# Fitting a nanobody to ribonuclease VapC

How can one binder cover a surface where oily and charged side chains lie side by side? Nonpolar groups benefit from burial, whereas charged groups give up water and need polar partners in return. A largely helical site on the bacterial ribonuclease VapC posed this problem to a nanobody, a single antibody domain with three binding loops, CDR1 to CDR3.

Target sequence: MIVVDASAVVEVILDTPAAERIAKLFFDSGESLHAPHLLDVEVAQVLRRLAATGFVEAGRARGALADLADLQVVRYPHDVLLPRVWELRHNVSAYDAVYVALAETLDAKLLTGDRRLAAAIGHLHVETI

Starting nanobody: QWQLVESGGGLVQAGGSLRLSCTASGFAIYDFAMGWYRQTAGNEREWVAFIDADGDTDYADSVEGRFTISRDNAKNTVYLQMNSLKPEDTAVYYCAASIEFGGRPLSLMYWGQGTPVTVSS

Backbone model:
């Protein structure tokens, strides 16, 4: 099982220069992809920002949001994760902590581009992208 | 419609200093990683300096200790203070933006139009 964060998902659904490398990390192992429901909101916010600036054409951003819905990611509610999110409050933000708490609960590898997150949570298998 | 507009380039003698500015319009830079690149004729753009949304910086070996990148999110502006300039620093300098998410920039790069810097012997 692999827990994926929004930065990794955005690269894949926008087919960025890094998308091919990240898609290999997602799909080559045959492992299932997992995330908290927060993933959807974070991706939508990034796509909104890119479209509002004109950095990404609005039709492309809307298509990427539709591709997120087609991506086979198992989504999880936050409420059962919040006690652990609170325990982590001195190490990581609540936004990051929910991905960490999910990865701990699932005994899953966490894929992230955040080297600081990787350094802050040495007890979890974190793979940087 | 977004823009990145560089300014502050020009002609300067070796050992001198210049301060480049890059002002964004059409978007706020606060959650963007910002950088400076430079290019000489016939060559690829060379990375010079980087500053993330949290203010952490990194530099190319050729400029470390001489150049300082900084950001002022309230002015929507990124700066490159260039000290102890050498003739080898002669190039067109480009500001670049990448949206930052999850503590790192996405791989998409968005460029300004460039400002020329000439360092004479």

All structures and outcomes here were computed, and none was measured in the laboratory. Residues are numbered sequentially along each chain, without an antibody numbering scheme. Each round made substitutions in the working design, the best nanobody up to that point.

## Round 1: Leu106 and Ser107

Asparagine in place of Leu106 and valine in place of Ser107, both in CDR3, were predicted to weaken binding and were dropped. Leu106 had rested against target Val10 and Glu11, while Ser107 had hydrogen-bonded to target Glu11, Thr16 and the Ala18 backbone. The pair reversed the polarity of both positions, a plausible mismatch, but the variant could not be placed reliably on the target.

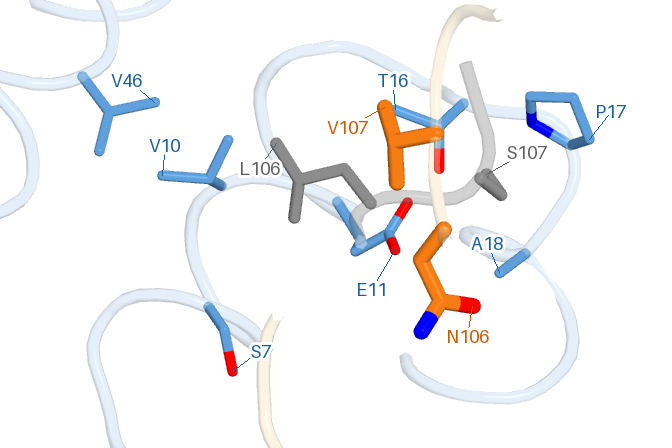
Leu106 to asparagine and Ser107 to valine, overlaid on the earlier pose, with old side chains gray, new ones orange and target residues including Val10, Glu11 and Thr16 blue. Throughout, dashed lines are the polar contacts of just the one model drawn; the description keeps to bonds found in a majority of the models.

## Round 2: Ile99 and Leu108

With arginine in place of Ile99 and tyrosine in place of Leu108, the variant ranked lower, so the starting design stayed. In CDR3, Ile99 had touched target Arg49 and Leu50, and Leu108 target Thr16. A positive charge beside Arg49 or extra bulk beside Thr16 may have been unfavorable, though the new pose was too uncertain to tell.

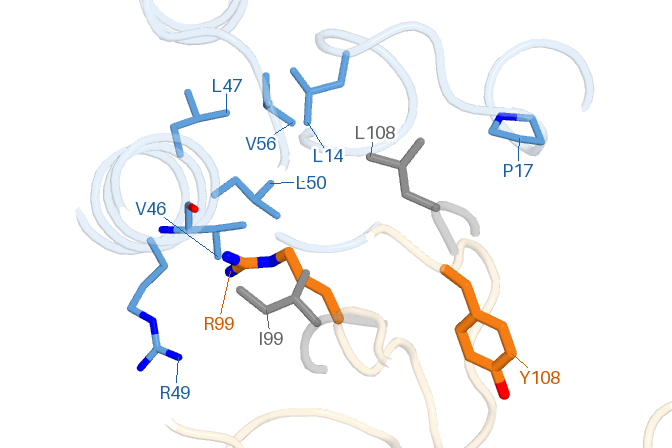
Ile99 to arginine and Leu108 to tyrosine, overlaid on the earlier pose near target Pro17, Arg49 and Leu50.

## Round 3: Arg104

Tyrosine in place of Arg104 in CDR3 was predicted to strengthen binding and entered the working design. Arginine had contacted only target Gly113. Tyrosine kept that contact, lay against target Glu11 and Ile129, and hydrogen-bonded to Glu11. A ring tipped with a hydroxyl probably suited this partly nonpolar, partly acidic patch. Elsewhere, binder Trp2 gained a hydrogen bond to the target Thr53 backbone, and binder Ile99 reached target Phe55.

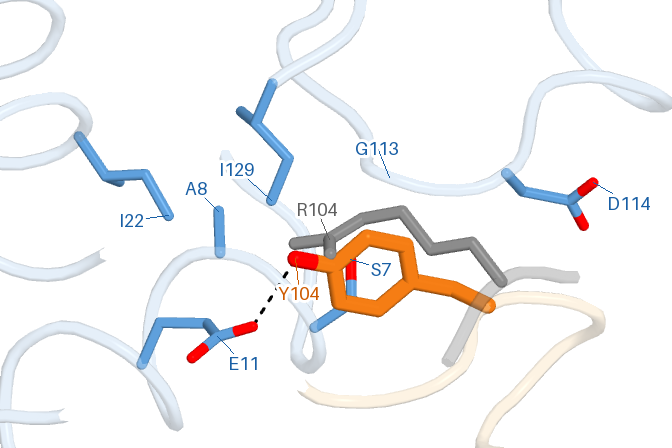
Arg104 to tyrosine, with target Glu11, Gly113 and Ile129.

## Round 4: Ile99

With leucine in place of Ile99, predicted binding was much stronger, and the substitution was kept. Isoleucine had touched target Arg49, Leu50, Thr53 and Phe55, whereas leucine touched only Arg49 and Leu50. Binder Phe27 now met target Phe55, and binder Tyr110 hydrogen-bonded to that residue's backbone. Meanwhile, binder Trp2 lost its hold on target Thr53, and binder Glu100 its backbone hydrogen bond to target Arg49. Moving the side chain's branch one carbon outward may have let its neighbors settle better around Phe55.

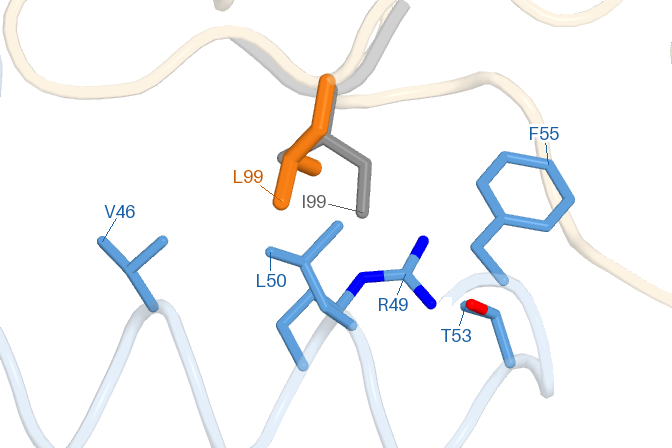
Ile99 to leucine, with target Arg49, Leu50, Thr53 and Phe55.

## Round 5: Tyr104

Phenylalanine in place of Tyr104 ranked lower, and tyrosine stayed. Removing just the hydroxyl cost the hydrogen bond to target Glu11 and the packing against target Ser7, Glu11 and Ile129, leaving only Gly113. The hydroxyl thus seemed both to pair with the carboxylate and to help seat the ring.

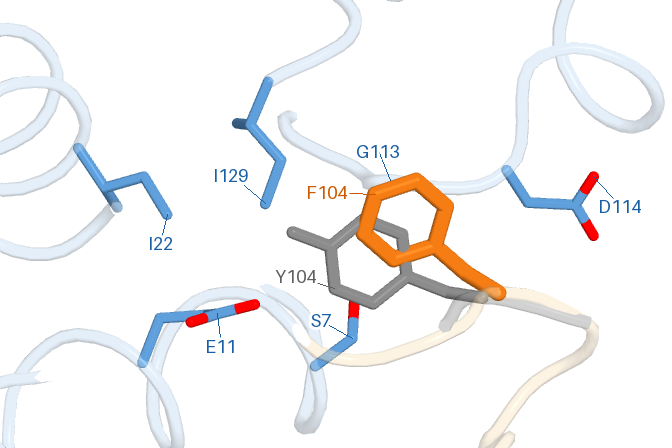
Tyr104 to phenylalanine, with target Ser7, Glu11, Gly113 and Ile129.

## Round 6: Tyr30 and Tyr104

Aspartate in place of Tyr30, together with phenylalanine in place of Tyr104, gave weaker predicted binding; neither was kept. Tyr30 in CDR1 had only grazed target Arg49, and aspartate found no lasting partner despite its opposite charge. Phe104 touched target Ser7 and Gly113 but lost Glu11 and Ile129, which could by itself account for the result.

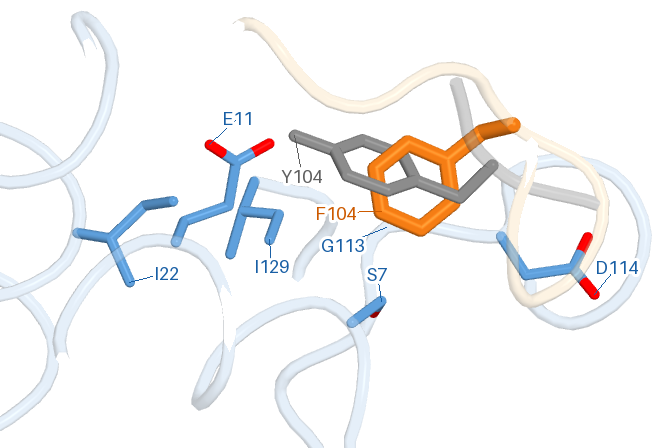
Tyr104 to phenylalanine, near target Ser7, Glu11 and Gly113.

## Round 7: Leu106

Arginine in place of Leu106 was predicted to weaken binding greatly and was discarded. Leucine had covered target Val10, and the variant had no dependable pose. A long, charged side chain was probably a poor partner for this small nonpolar patch, even with acidic target Glu11 nearby.

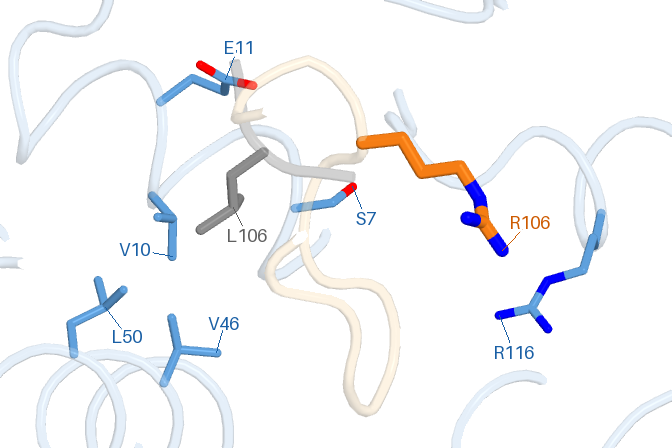
Leu106 to arginine, with target Val10, Glu11, Val46 and Leu50.

## Round 8: Ser107

Predicted binding was weaker with alanine in place of Ser107, so serine remained. Alanine preserved the hydrogen bond from its own backbone to target Glu11 and touched target Ala18. It could not reproduce serine's side-chain bonds to Glu11, Thr16 and the Ala18 backbone, and a methyl contact apparently did not repay their loss.

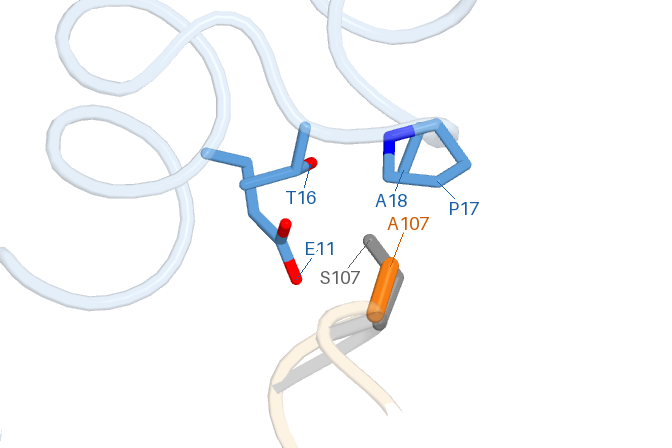
Ser107 to alanine, with target Glu11, Thr16, Pro17 and Ala18.

## Round 9: Ser107

Phenylalanine in place of Ser107 ranked far lower and was not adopted. The variant's placement was uncertain, so its contacts could not be read. Phenylalanine lacks the hydroxyl that had linked target Glu11, Thr16 and Ala18, and its ring was probably too large for the space among them.

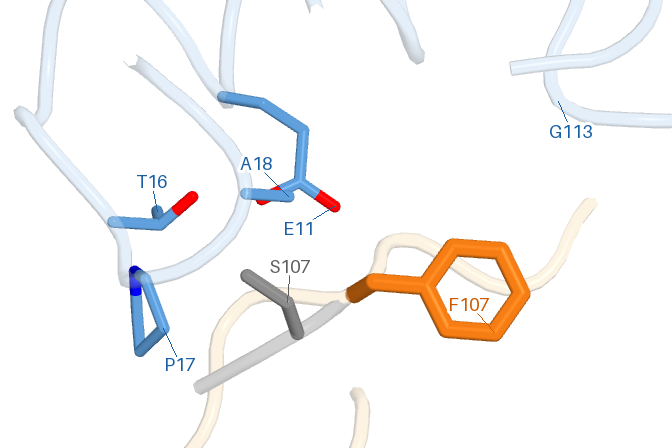
Ser107 to phenylalanine, with target Glu11, Thr16, Ala18 and Gly113.

## Round 10: Ala28 and Met34

Glycine in place of Ala28 and leucine in place of Met34, both in CDR1, were predicted to strengthen binding, and both joined the working design. Position 28 kept its backbone hydrogen bond to target Arg49, and position 34 had no persistent target contact before or after. The contacts did not explain the gain, and neither substitution could be credited alone.

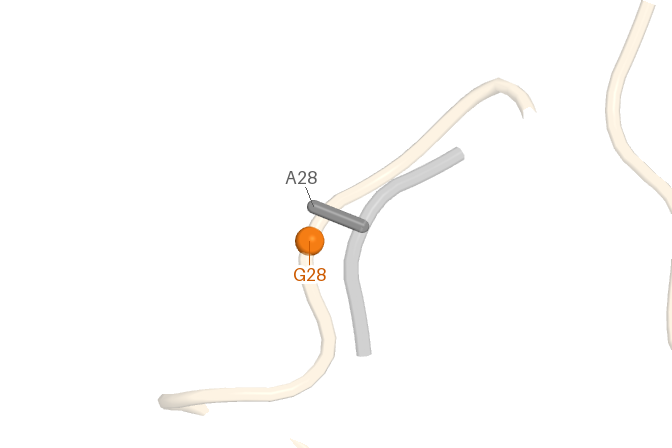
Ala28 to glycine, with no target residue close enough to be drawn.

## Round 11: Tyr104 and Tyr110

With tryptophan in place of Tyr104 and methionine in place of Tyr110, predicted binding was far weaker, and both CDR3 tyrosines stayed. Trp104 touched only target Gly113, without the Glu11 hydrogen bond. Met110 still lay against target Phe55 but made no bond to its backbone. Binder Phe27 also left Phe55, while binder Leu108 shifted from target Thr16 onto it. Each substitution removed a hydrogen bond, and either loss could have contributed.

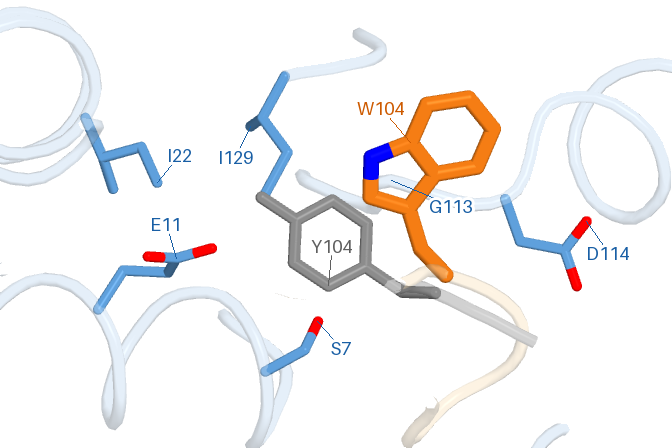
Tyr104 to tryptophan, with target Glu11, Gly113 and Ile129.

## Round 12: Asp54 and Gly103

A variant with tyrosine in place of Asp54 and lysine in place of Gly103 ranked much lower and was set aside. Asp54 in CDR2 had formed a salt bridge with target Arg116, whereas tyrosine made no stable contact. Gly103 in CDR3 had had no regular partner, but lysine pressed against Arg116. Crowding, charge repulsion or loss of glycine's flexibility may have mattered, though the two substitutions were not separated.

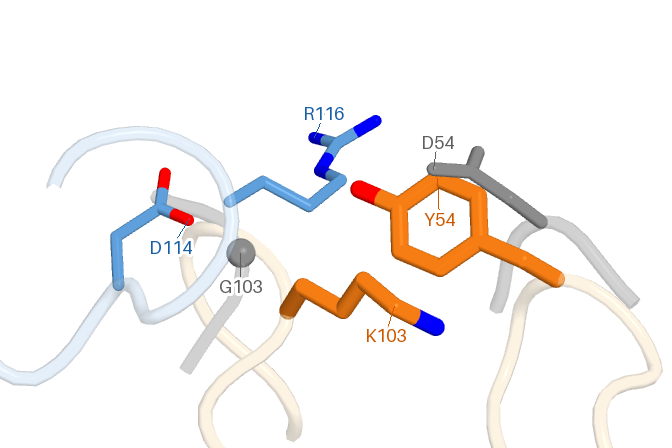
Asp54 to tyrosine and Gly103 to lysine, with target Asp114 and Arg116.

## Round 13: Met109

Lysine in place of Met109 left predicted binding about the same, and the working design kept methionine. Neither side chain at this CDR3 position engaged the target consistently, which probably explains why a new charge was tolerated.

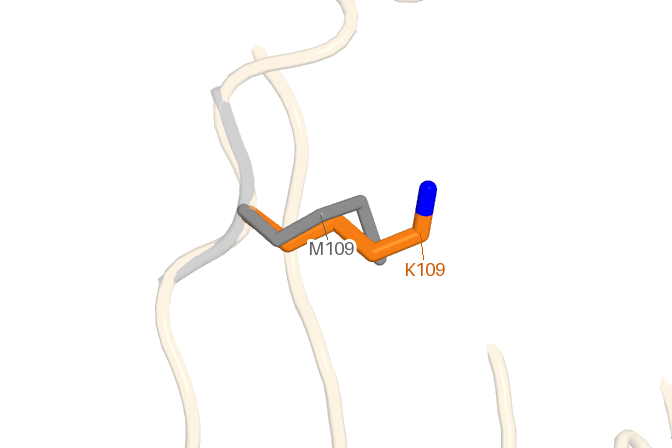
Met109 to lysine, with no target residue near enough to be shown.

## Round 14: Tyr30 and Gly103

Arginine in place of Tyr30 and threonine in place of Gly103 were predicted to weaken binding sharply and were dropped. Arg30 lost tyrosine's faint contact with target Arg49. Thr103 hydrogen-bonded to target Asp114 and touched Arg116, but CDR1 loosened: binder Phe27 left target Thr53 and Phe55, and binder Gly28 lost its bond to Arg49. Either a positive charge near Arg49 or a side chain at 103 may have shifted the nanobody, costing more than the new hydrogen bond returned.

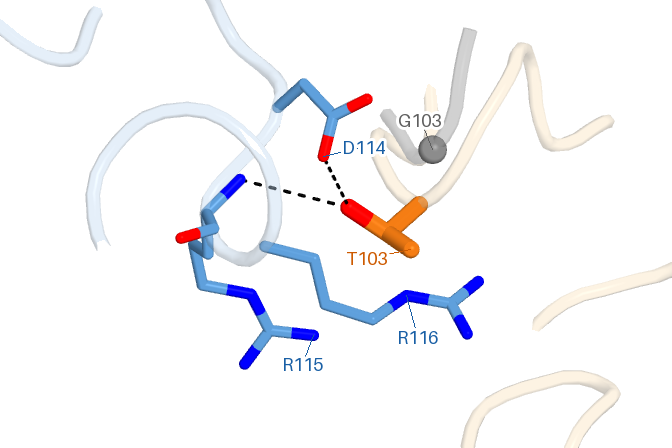
Gly103 to threonine, with target Asp114, Arg115 and Arg116.

## Round 15: Ser107

Phenylalanine in place of Ser107, now in a binder carrying Gly28 and Leu34, again gave much weaker predicted binding and was rejected. No trustworthy pose emerged. As before, the ring probably could not fit where serine had bonded to target Glu11, Thr16 and Ala18.

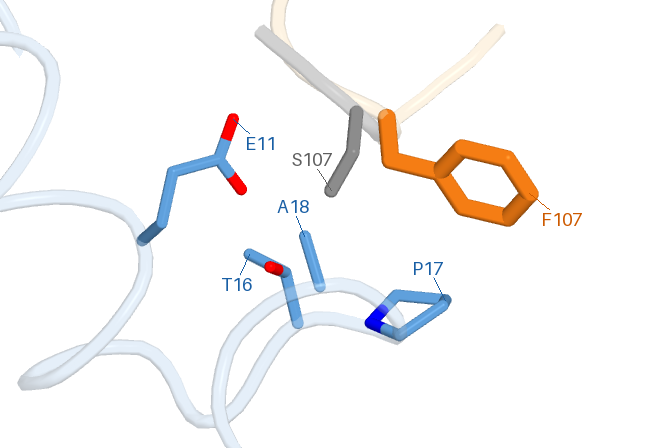
Ser107 to phenylalanine, with target Glu11, Thr16, Pro17 and Ala18.

## Round 16: Asp54

Serine in place of Asp54 ranked about level with the working design, which retained aspartate. The salt bridge to target Arg116 dwindled to a glancing contact. Binder Asp52 and Asp56 also paired with Arg116 in the working design, so this bridge may have been dispensable. That cast suspicion on Lys103 or the bulk of Tyr54 in round 12.

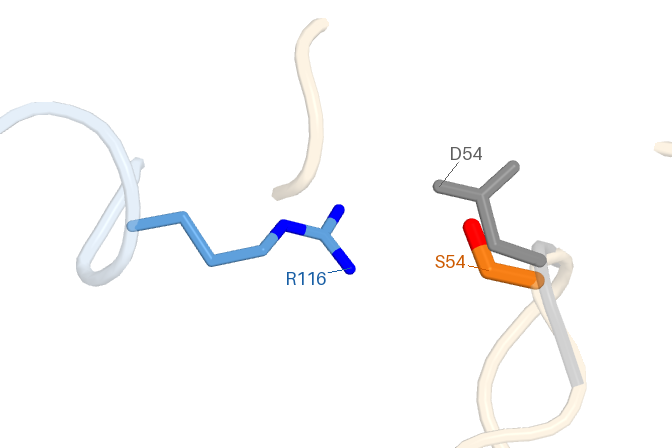
Asp54 to serine, with target Arg116.

## Round 17: Tyr104

Phenylalanine in place of Tyr104, tried alongside binder Gly28 and Leu34, was predicted to weaken binding, and tyrosine stayed. The ring kept only target Gly113, losing Ser7, Ile129 and the Glu11 hydrogen bond. Binder Leu106 gained a contact with Glu11, which apparently could not make up for the hydroxyl.

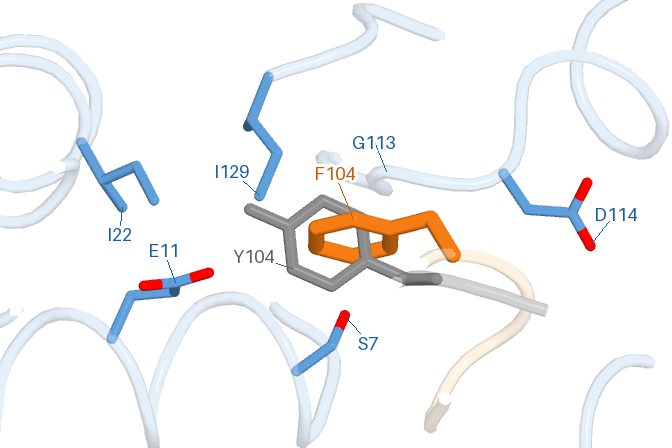
Tyr104 to phenylalanine, beside target Ser7, Glu11, Gly113 and Ile129.

## What this target wants from a binder

The best design carried Gly28, Leu34, Leu99 and Tyr104. It ranked far higher than the start, and its interface was modelled with confidence.

Final nanobody: QWQLVESGGGLVQAGGSLRLSCTASGFGIYDFALGWYRQTAGNEREWVAFIDADGDTDYADSVEGRFTISRDNAKNTVYLQMNSLKPEDTAVYYCAASLEFGGYPLSLMYWGQGTPVTVSS

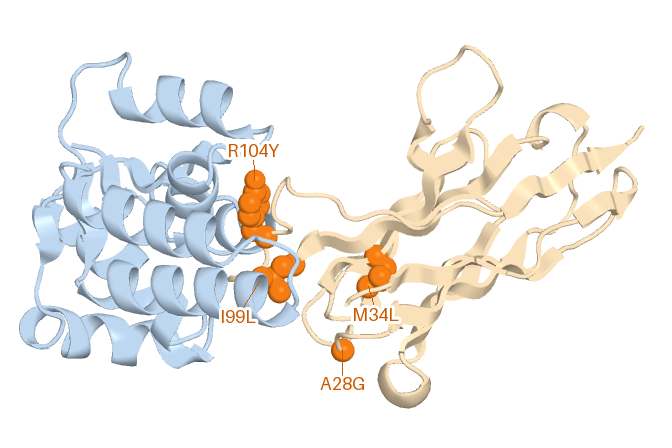
The whole final complex, with the target pale blue, the binder pale orange and side chains that differ from the start as orange spheres.

The predictions favored a CDR3 that combined hydroxyl groups with nonpolar packing. Binder Tyr104 and Ser107 both hydrogen-bonded to target Glu11, and removing either hydroxyl weakened predicted binding. Leucine was preferred over isoleucine at 99, against target Arg49 and Leu50, and over arginine at 106, against target Val10.

Other contacts were less directly tested. Binder Phe101 covered target Ala6, Glu42 and Val46, and the binder's aromatic Trp2, Phe27, Phe32 and Tyr110 surrounded target Phe55. Acidic residues met the target's arginines: binder Asp31 paired with Arg49, and binder Asp52, Asp54 and Asp56 with Arg116, although serine served about equally well at 54.

The predictions argued against bulk at binder position 107, arginine at 106 and a ring without a hydroxyl at 104. They also suggested keeping Gly103 and Tyr110 and avoiding arginine at 99, though that evidence came only from paired substitutions.